The target was an SCP2 domain-containing protein from Alphaproteobacteria.

Target sequence: MVDDILEELRNRSGDLRSLNASVRFLLGQEGEVIRVDGRASPISITREDGDSDCTIRISPENLQKLINGKLNPMLAFTMGKLKVEGSMGVAMKLAQLLDD

Starting antibody Fv, numbered sequentially along each chain: VH: QVELVQSGAEVKKPGESLKISCKGSGYGSTTNWIGWVRQAPGKGLEWMGEINPYTSRIEYSPSFQGQVTISADKSISTAYLQWSSLKASDTAMYYCAREDGDALVLYYWGQGTLVTVSS VL: DIALTQPASVSGSPGQSITISCTGTSSKGGPMIGVSWYQQHPGKAPKLMIYEVSNRPSGVSNRFSGSKSGNTASLTISGLQAEDEADYYCSSDAPFTFRWVFGGGTKLTVL

Computed backbone of the complex, before any changes:
């Protein structure tokens, strides 16, 4: 599940080129990590943890829906399907870049 | 499967210190927040604060910031709630609760620790 | 900061449907986020009944349903049973402070 999500997010790396920030996803009960470093060139999307401007707690299934366009990011936020820790501005930027 | 077991009931006097505990089991990760909820006798639930042992972040309700200390020792899957000087108004039931990593809400609850503070 | 207001009590007869309201008010105009509902029997810890406005955890009867319209969330219990007699609390996320807020609670009496 998480490795599939990692690959799907890497396939979206072109959409994320202007992120210019770092985001850590903490996924589900096990808290598995996917970290996006938008300051790296090329953009780094890995399972290795690190300091991040923003941490997003979300289920693996909901993250997959977000990446695949099956869940609107703002709706997910207002329904409580994800929680943002740290920079809300970075989270909003990421949501905008994935919404297309 | 997920279980939270709290330390036993306490009878204390005003001015005494106290540290109560909440030990978790049945999950392999410390990435989910563990919180404390107060319920004064005959009253409602009040969220006091939460700690994420993985990120080391602590968030307090404004009503409780500076009044208690929340901490955790992830090596033994235990969260703590601590007073440096108890008041009679601290008499209450104290629940710990753990957020679920999928539902992102206080899903798992301990049995409660009754704290009685009286002269 | 958001405050949640619930009626102090509601009552119903076995077999009826009842609804418990939870209205959010905020000086900053923010909405209720991630609404959840908890059931508490006397002397027991709270139990999660609804999360994400309308989702039921595994093991919770489909007699319990949740909804939200504007800044008012509702818990509906259909086919009321004696065991439903308990206190019910709504809760909301406070998105800018990462904390939970509870309503004052509603005592449900089954007559």
């Amino acid at each position: 599940m998480v490795d599939d999500i990692l690959e799907e997010l890497r396939n979206r790396s072109g959409d994320l080129r202007s992120l210019n920030a770092s985001v850590r996803f903490l996924l589900g009960q096990e808290g598995e990590v996917i970290r996006v470093d938008g300051r790296a060139s090329p953009i780094s999307i890995t399972r290795e943890d690190g300091d991040s401007d923003c941490t997003i707690r979300i289920s693996p299934e909901n993250l997959q829906k977000l990446i695949n366009g099956k869940l609107n990011p703002m709706l997910a936020f207002t329904m409580g399907k994800l929680k943002v820790e740290g920079s809300m501005g970075v989270a909003m930027k990421l949501a905008q870049l994935l919404d297309d | 499967q997920v279980e939270l077991v709290q330390s036993g009931a306490e009878v204390k006097k005003p001015g005494e210190s106290l540290k109560i505990s909440c030990k978790g089991s049945g999950y392999g990760s410390t990435t989910n927040w563990i919180g404390w909820v107060r319920q004064a006798p005959g009253k409602g639930l009040e969220w006091m604060g939460e700690i994420n042992p993985y990120t080391s972040r602590i968030e307090y309700s404004p009503s409780f910031q500076g009044q208690v200390t929340i901490s955790a020792d992830k090596s033994i899957s235990t969260a703590y709630l601590q007073w440096s000087s108890l008041k009679a108004s601290d008499t209450a039931m104290y629940y710990c609760a753990r957020e679920d990593g999928d539902a992102l809400v206080l899903y798992y609850w301990g049995q409660g620790t009754l704290v009685t503070v009286s002269s | 900061d958001i405050a949640l207001t619930q009626p102090a009590s509601v009552s119903g007869s076995p077999g009826q449907s009842i609804t418990i309201s939870c209205t959010g008010t905020s000086s900053k105009g923010g909405p209720m986020i991630g609404v959840s509902w908890y059931q508490q029997h006397p002397g027991k810890a709270p139990k999660l009944m609804i999360y994400e406005v309308s989702n039921r955890p595994s093991g919770v009867s489909n007699r319990f349903s949740g909804s939200k319209s504007g800044n008012t969330a509702s818990l509906t219990i259909s086919g009321l049973q004696a065991e439903d007699e308990a206190d019910y609390y709504c809760s909301s996320d406070a998105p800018f402070t990462f904390r939970w807020v509870f309503g004052g609670g509603t005592k449900l009496t089954v007559l």

All structures and effects on binding described here were predicted by computation, not measured in a laboratory.

## Heavy Thr31 to Arg

The starting design served as the first reference. Heavy Thr31, in CDR-H1, rested against target Gly31, and its mutation to Arg was predicted to be neutral and was not retained. Arg only grazed target Gly28, while light Phe96 gained contacts with target Phe77 and Val84. The original Thr contact probably contributed little.

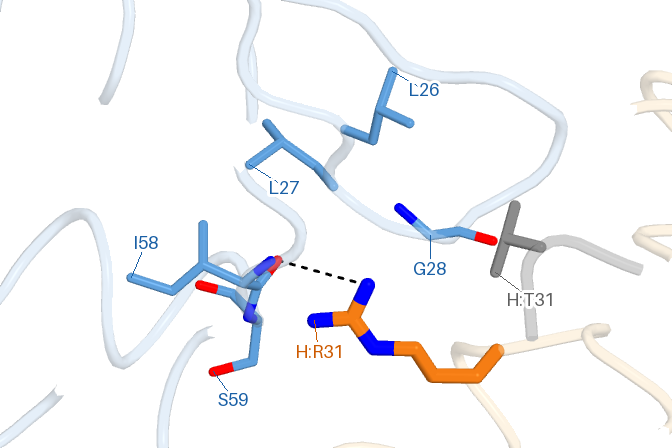
Heavy Thr31 to Arg near target Leu26, Leu27 and Gly28, with the old side chain gray, the new one orange and target residues blue. Each close-up shows one of several predicted models, with close polar atoms joined by dashes; the text follows the consensus of the predictions, so the two can differ.

## Heavy Gly101 to Tyr

Heavy Gly101, in CDR-H3, brushed target Gly28, Gln29, Ile58 and Ser59. With Tyr there, predicted affinity decreased sharply. No reliable complex was obtained, possibly because the loop lay too close to the target to admit a ring.

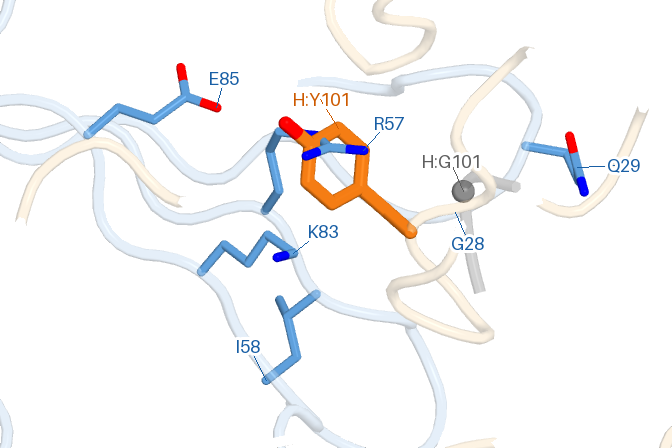
Heavy Gly101 to Tyr, overlaid on the reference pose near target Gly28, Gln29 and Arg57.

## Heavy Gly28 to Asn, Ser29 to Phe and Gly101 to Ile

This mutant combined two CDR-H1 mutations with another replacement of heavy Gly101. Heavy Gly28 had no consistent partner, and heavy Ser29 lay against target Glu30. The mutant ranked far lower and could not be placed with confidence. No mutation was isolated, but together with the Tyr result this suggested that heavy position 101 needed the small size or backbone freedom of Gly.

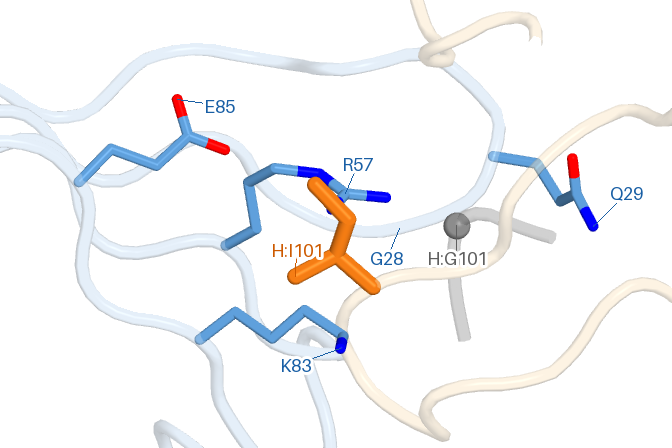
Heavy Gly101 to Ile, overlaid on the reference pose near target Gly28, Gln29 and Arg57.

## Light Ile33 to Asp

In CDR-L1, light Ile33 sat against target Phe77 and Thr78. Asp was predicted to be strongly deleterious and left the binding mode uncertain. Holding a carboxylate against this largely nonpolar patch probably carried a desolvation cost.

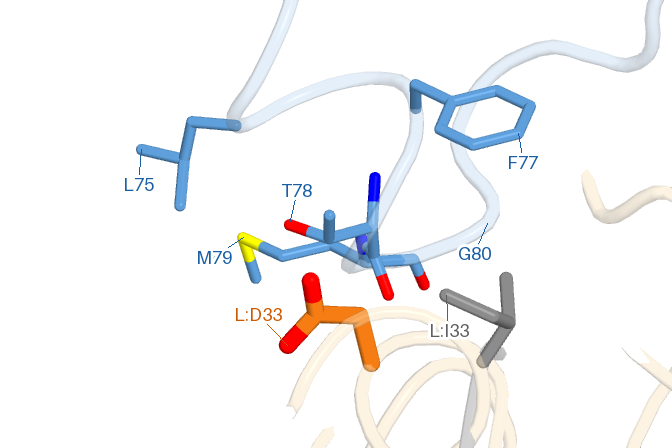
Light Ile33 to Asp, overlaid on the reference pose near target Phe77 and Thr78.

## Heavy Thr31 to Asn, Asn32 to Pro and Leu104 to Ile

Heavy Thr31 contacted target Gly31, heavy Asn32 skimmed target Gly28, Gln29 and Arg57, and heavy Leu104 in CDR-H3 nestled against target Arg57, Leu82 and Lys83. The triple mutant ranked about level with the reference and was not kept. Ile preserved the partners of Leu, while Asn and Pro made only glancing contacts. Light Phe96 met target Phe77 and Val84, and the light Phe98 backbone hydrogen-bonded to target Lys83. A similar aliphatic side chain appeared acceptable at heavy position 104.

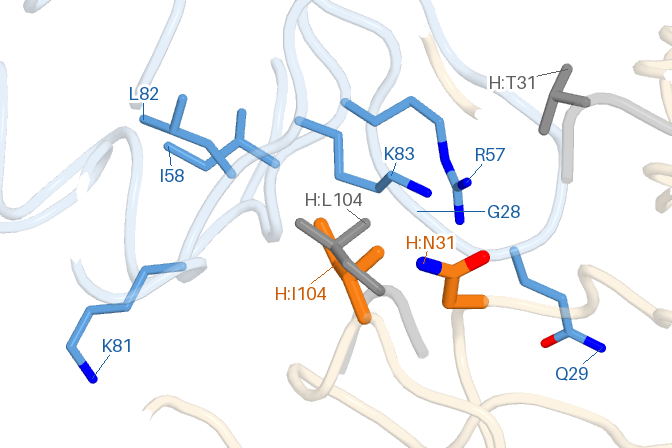
Heavy Leu104 to Ile and Thr31 to Asn, with target Gln29, Arg57, Leu82 and Lys83.

## Heavy Leu104 to Pro

The same Leu, with its contacts to target Arg57, Leu82 and Lys83, was next replaced by Pro. Predicted affinity decreased greatly, and no dependable pose emerged. Pro may have both shortened the side chain's reach and distorted the loop, neither of which Ile would do to the same degree.

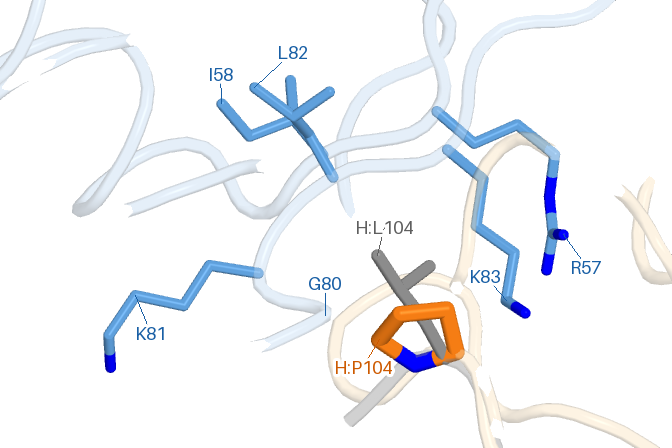
Heavy Leu104 to Pro, overlaid on the reference pose near target Arg57, Leu82 and Lys83.

## Light Glu52 to Val

Light Glu52, in CDR-L2, lay along target Lys81 and formed a salt bridge with it. The Val mutant ranked far lower. Its pose was unreliable, but the likely cause was loss of the charge pair, which a short nonpolar side chain cannot supply.

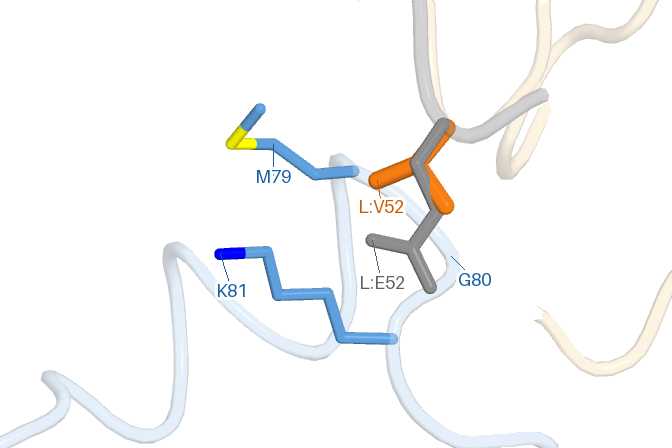
Light Glu52 to Val, with target Met79, Gly80 and Lys81.

## Light Pro95 to Tyr

Light Pro95, in CDR-L3, made marginal contact with target Phe77 and Met88. Tyr left predicted affinity essentially unchanged and was not adopted. It leaned on target Phe77, but the closer contact apparently brought no net gain.

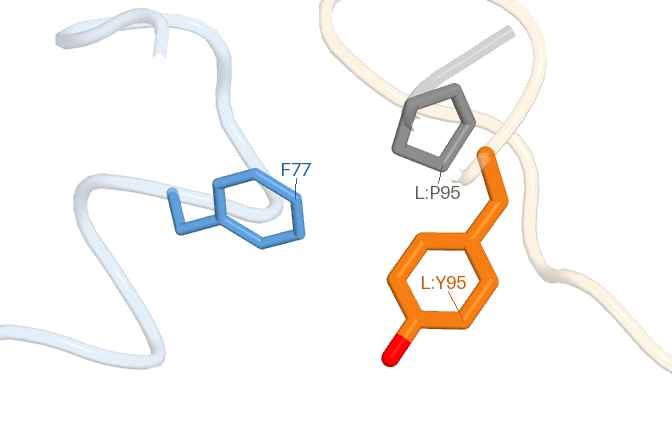
Light Pro95 to Tyr beside target Phe77.

## Light Asp93 to Trp

Light Asp93, also in CDR-L3, contacted target Lys83 through packing and a salt bridge. Trp was predicted to be highly deleterious, and the complex was poorly defined. Lost charge pairing, added bulk or both could have been responsible.

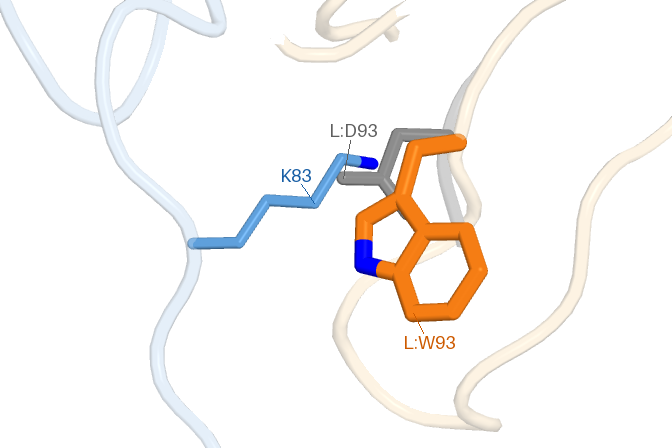
Light Asp93 to Trp, overlaid on the reference pose near target Lys83.

## Light Phe98 to Asn

The ring of light Phe98, in CDR-L3, lay against target Lys83 and Glu85. Mutation to Asn caused a large decrease in predicted affinity and gave no trustworthy pose. A small amide probably could not cover the aliphatic parts of these target side chains as the ring had.

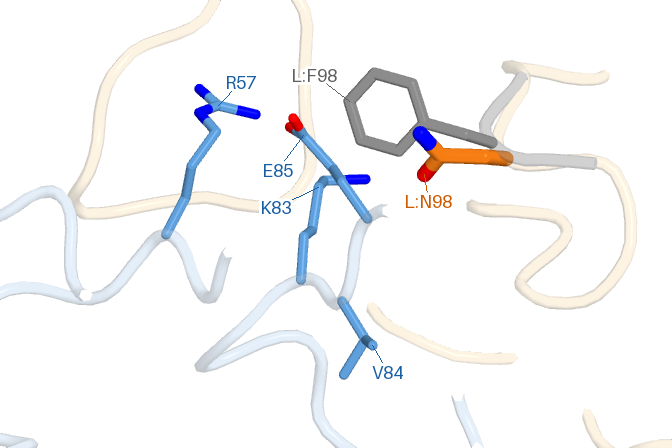
Light Phe98 to Asn, overlaid on the reference pose near target Lys83, Val84 and Glu85.

## Light Trp100 to Lys

Light Trp100, in CDR-L3, also pressed against target Lys83. The Lys mutant ranked higher and became the reference. It placed a positive charge near target Lys83, which would ordinarily be unfavorable. Light Phe96 gained contact with target Phe77, but that had also occurred in neutral mutants, so the contacts did not explain the improvement.

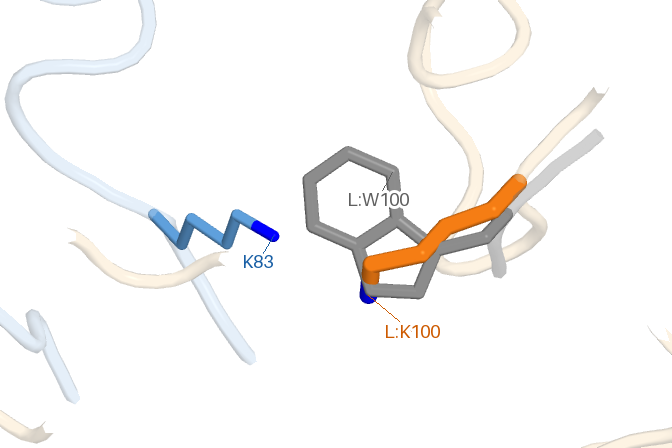
Light Trp100 to Lys beside target Lys83.

## Light Ile33 to Val

Light Ile33, still against target Phe77 and Thr78, was shortened to Val. Predicted affinity increased markedly, and this mutant, which also carried light Lys100, became the reference. Val kept both partners, and new contacts joined heavy Tyr54 to target Glu30, heavy Thr55 to target Gly31, and light Glu52 to target Met79. The smaller side chain may have let the Fv settle closer while preserving the nonpolar character that Asp lacked.

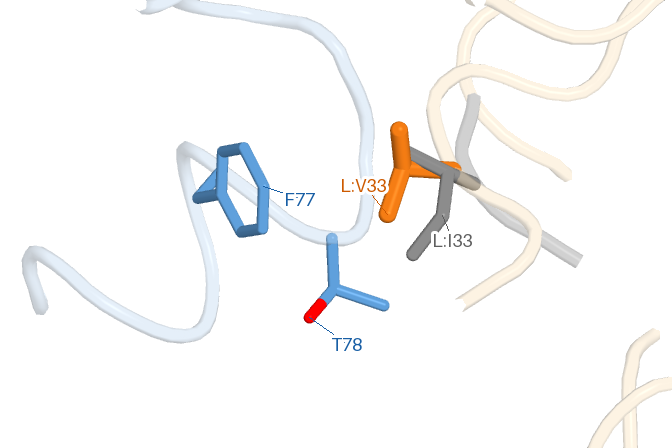
Light Ile33 to Val, with target Phe77 and Thr78.

## Heavy Glu99 to Trp

In CDR-H3, heavy Glu99 formed a salt bridge with target Arg57. Its mutation to Trp was predicted to be deleterious. The indole lay against target Arg57, but this packing apparently did not make up for the lost charge pair.

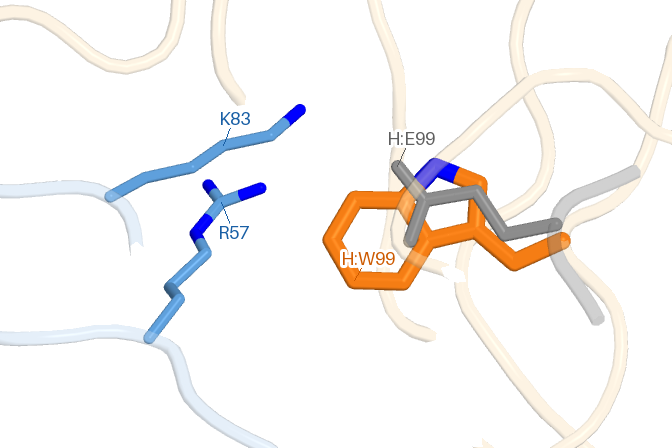
Heavy Glu99 to Trp, with target Arg57 and Lys83.

## Light Asp93 to Met

Light Asp93, the salt-bridge partner of target Lys83, was this time changed to Met. The mutant ranked far lower, with no well-defined binding mode. Because flexible Met fared poorly as well as bulky Trp, loss of the carboxylate was the simplest shared explanation.

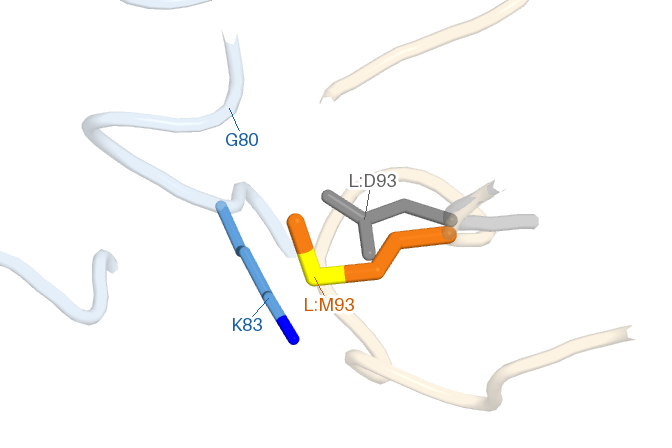
Light Asp93 to Met, overlaid on the reference pose near target Gly80 and Lys83.

## Heavy Thr31 to Arg in the updated reference

Heavy Thr31 now contacted target Gln29 and Glu30. Arg was again predicted to be neutral, and the reference was unchanged. This time it formed a salt bridge with target Glu30, whose benefit may have been offset by the cost of desolvating and ordering a long side chain.

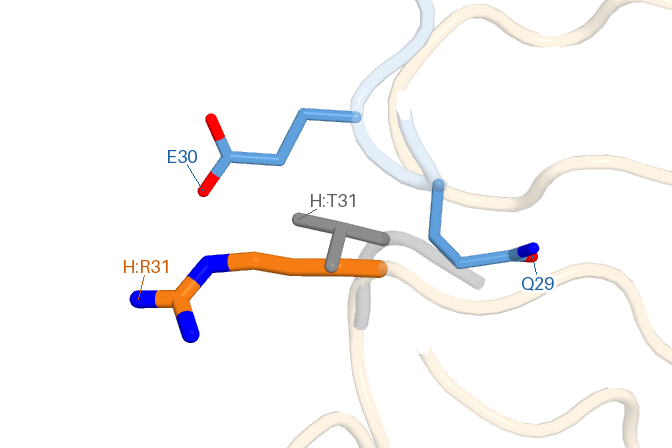
Heavy Thr31 to Arg, with target Gln29 and Glu30.

## Heavy Asn32 to Tyr, heavy Thr55 to Asn and light Lys100 to Arg

Heavy Asn32 grazed target Gln29, heavy Thr55 in CDR-H2 rested on target Gly31, and light Lys100 lay near the like charges of target Arg57 and Lys83. Together the mutations were predicted to be beneficial, and all three entered the reference.

Heavy Tyr32 packed against target Gln29, which also gained hydrogen bonds with heavy Asn52, heavy Glu99 and the heavy Trp33 backbone. Heavy Asn55 only brushed target Glu30, and light Arg100 remained near target Lys83. The network around target Gln29 plausibly explained the gain, although no single mutation could be credited.

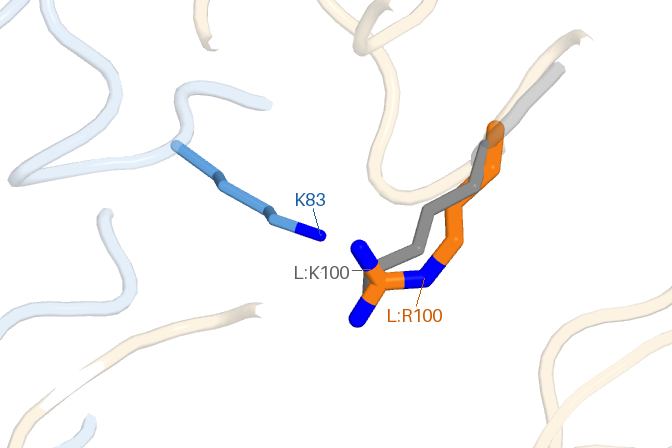
Light Lys100 to Arg beside target Lys83.

## Heavy Asn52 to Leu

Heavy Asn52, in CDR-H2, hydrogen-bonded to the backbone of target Gln29. With Leu in its place, predicted affinity decreased. Leu merely skimmed target Gly28 and Gly31, and heavy Trp33, Glu99 and Asp100 also lost their hydrogen bonds to target Gln29. Heavy Tyr54 gained contact with target Gly31, and new salt bridges linked heavy Glu50 to target Arg57 and heavy Glu99 to target Lys83. These gains seemingly did not compensate for the lost network.

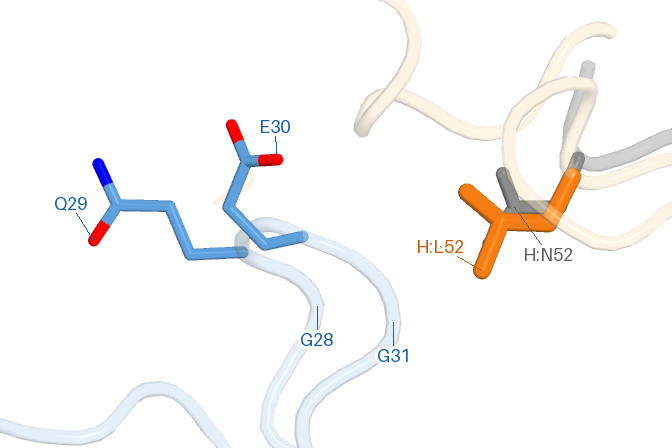
Heavy Asn52 to Leu, with target Gly28, Gln29, Glu30 and Gly31.

## Final design and target preferences

The best design carried heavy Tyr32, heavy Asn55, light Val33 and light Arg100. It ranked far higher than the start, and its interface was predicted with confidence.

Final sequence: VH: QVELVQSGAEVKKPGESLKISCKGSGYGSTTYWIGWVRQAPGKGLEWMGEINPYNSRIEYSPSFQGQVTISADKSISTAYLQWSSLKASDTAMYYCAREDGDALVLYYWGQGTLVTVSS VL: DIALTQPASVSGSPGQSITISCTGTSSKGGPMVGVSWYQQHPGKAPKLMIYEVSNRPSGVSNRFSGSKSGNTASLTISGLQAEDEADYYCSSDAPFTFRRVFGGGTKLTVL

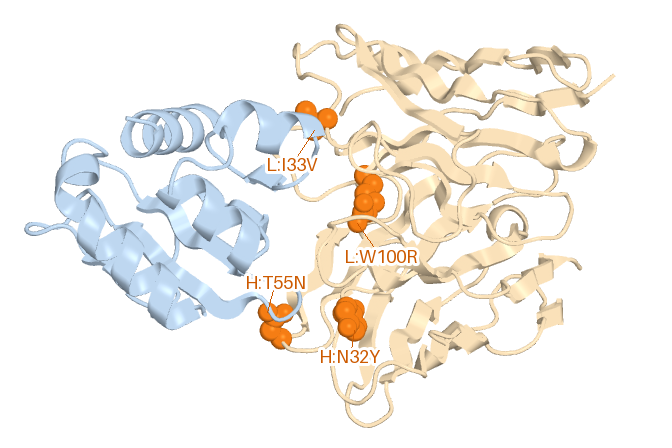
The final complex, with the target pale blue, the binder pale orange and side chains that differ from the start as orange spheres.

The predictions favored acidic side chains facing the target's basic residues: heavy Glu99 for target Arg57, light Glu52 for target Lys81, and light Asp93 for target Lys83. Around these pairs they favored nonpolar packing, with Leu or Ile at heavy position 104, an aromatic ring at light position 98, and compact Val at light position 33 against target Phe77 and Thr78. They also favored hydrogen bonding around target Gln29, including the amide of heavy Asn52, with heavy Tyr32 alongside in the best design. At light position 100, Lys ranked above Trp for unclear reasons, and Arg was tested only in combination.

Arg at heavy position 31 and Tyr at light position 95 added contacts without predicted benefit. The predictions disfavored removing any of the three paired acids, replacing heavy Gly101 with a bulky residue, placing Pro at heavy position 104 or Leu at heavy position 52, and putting small polar side chains at light positions 33 and 98.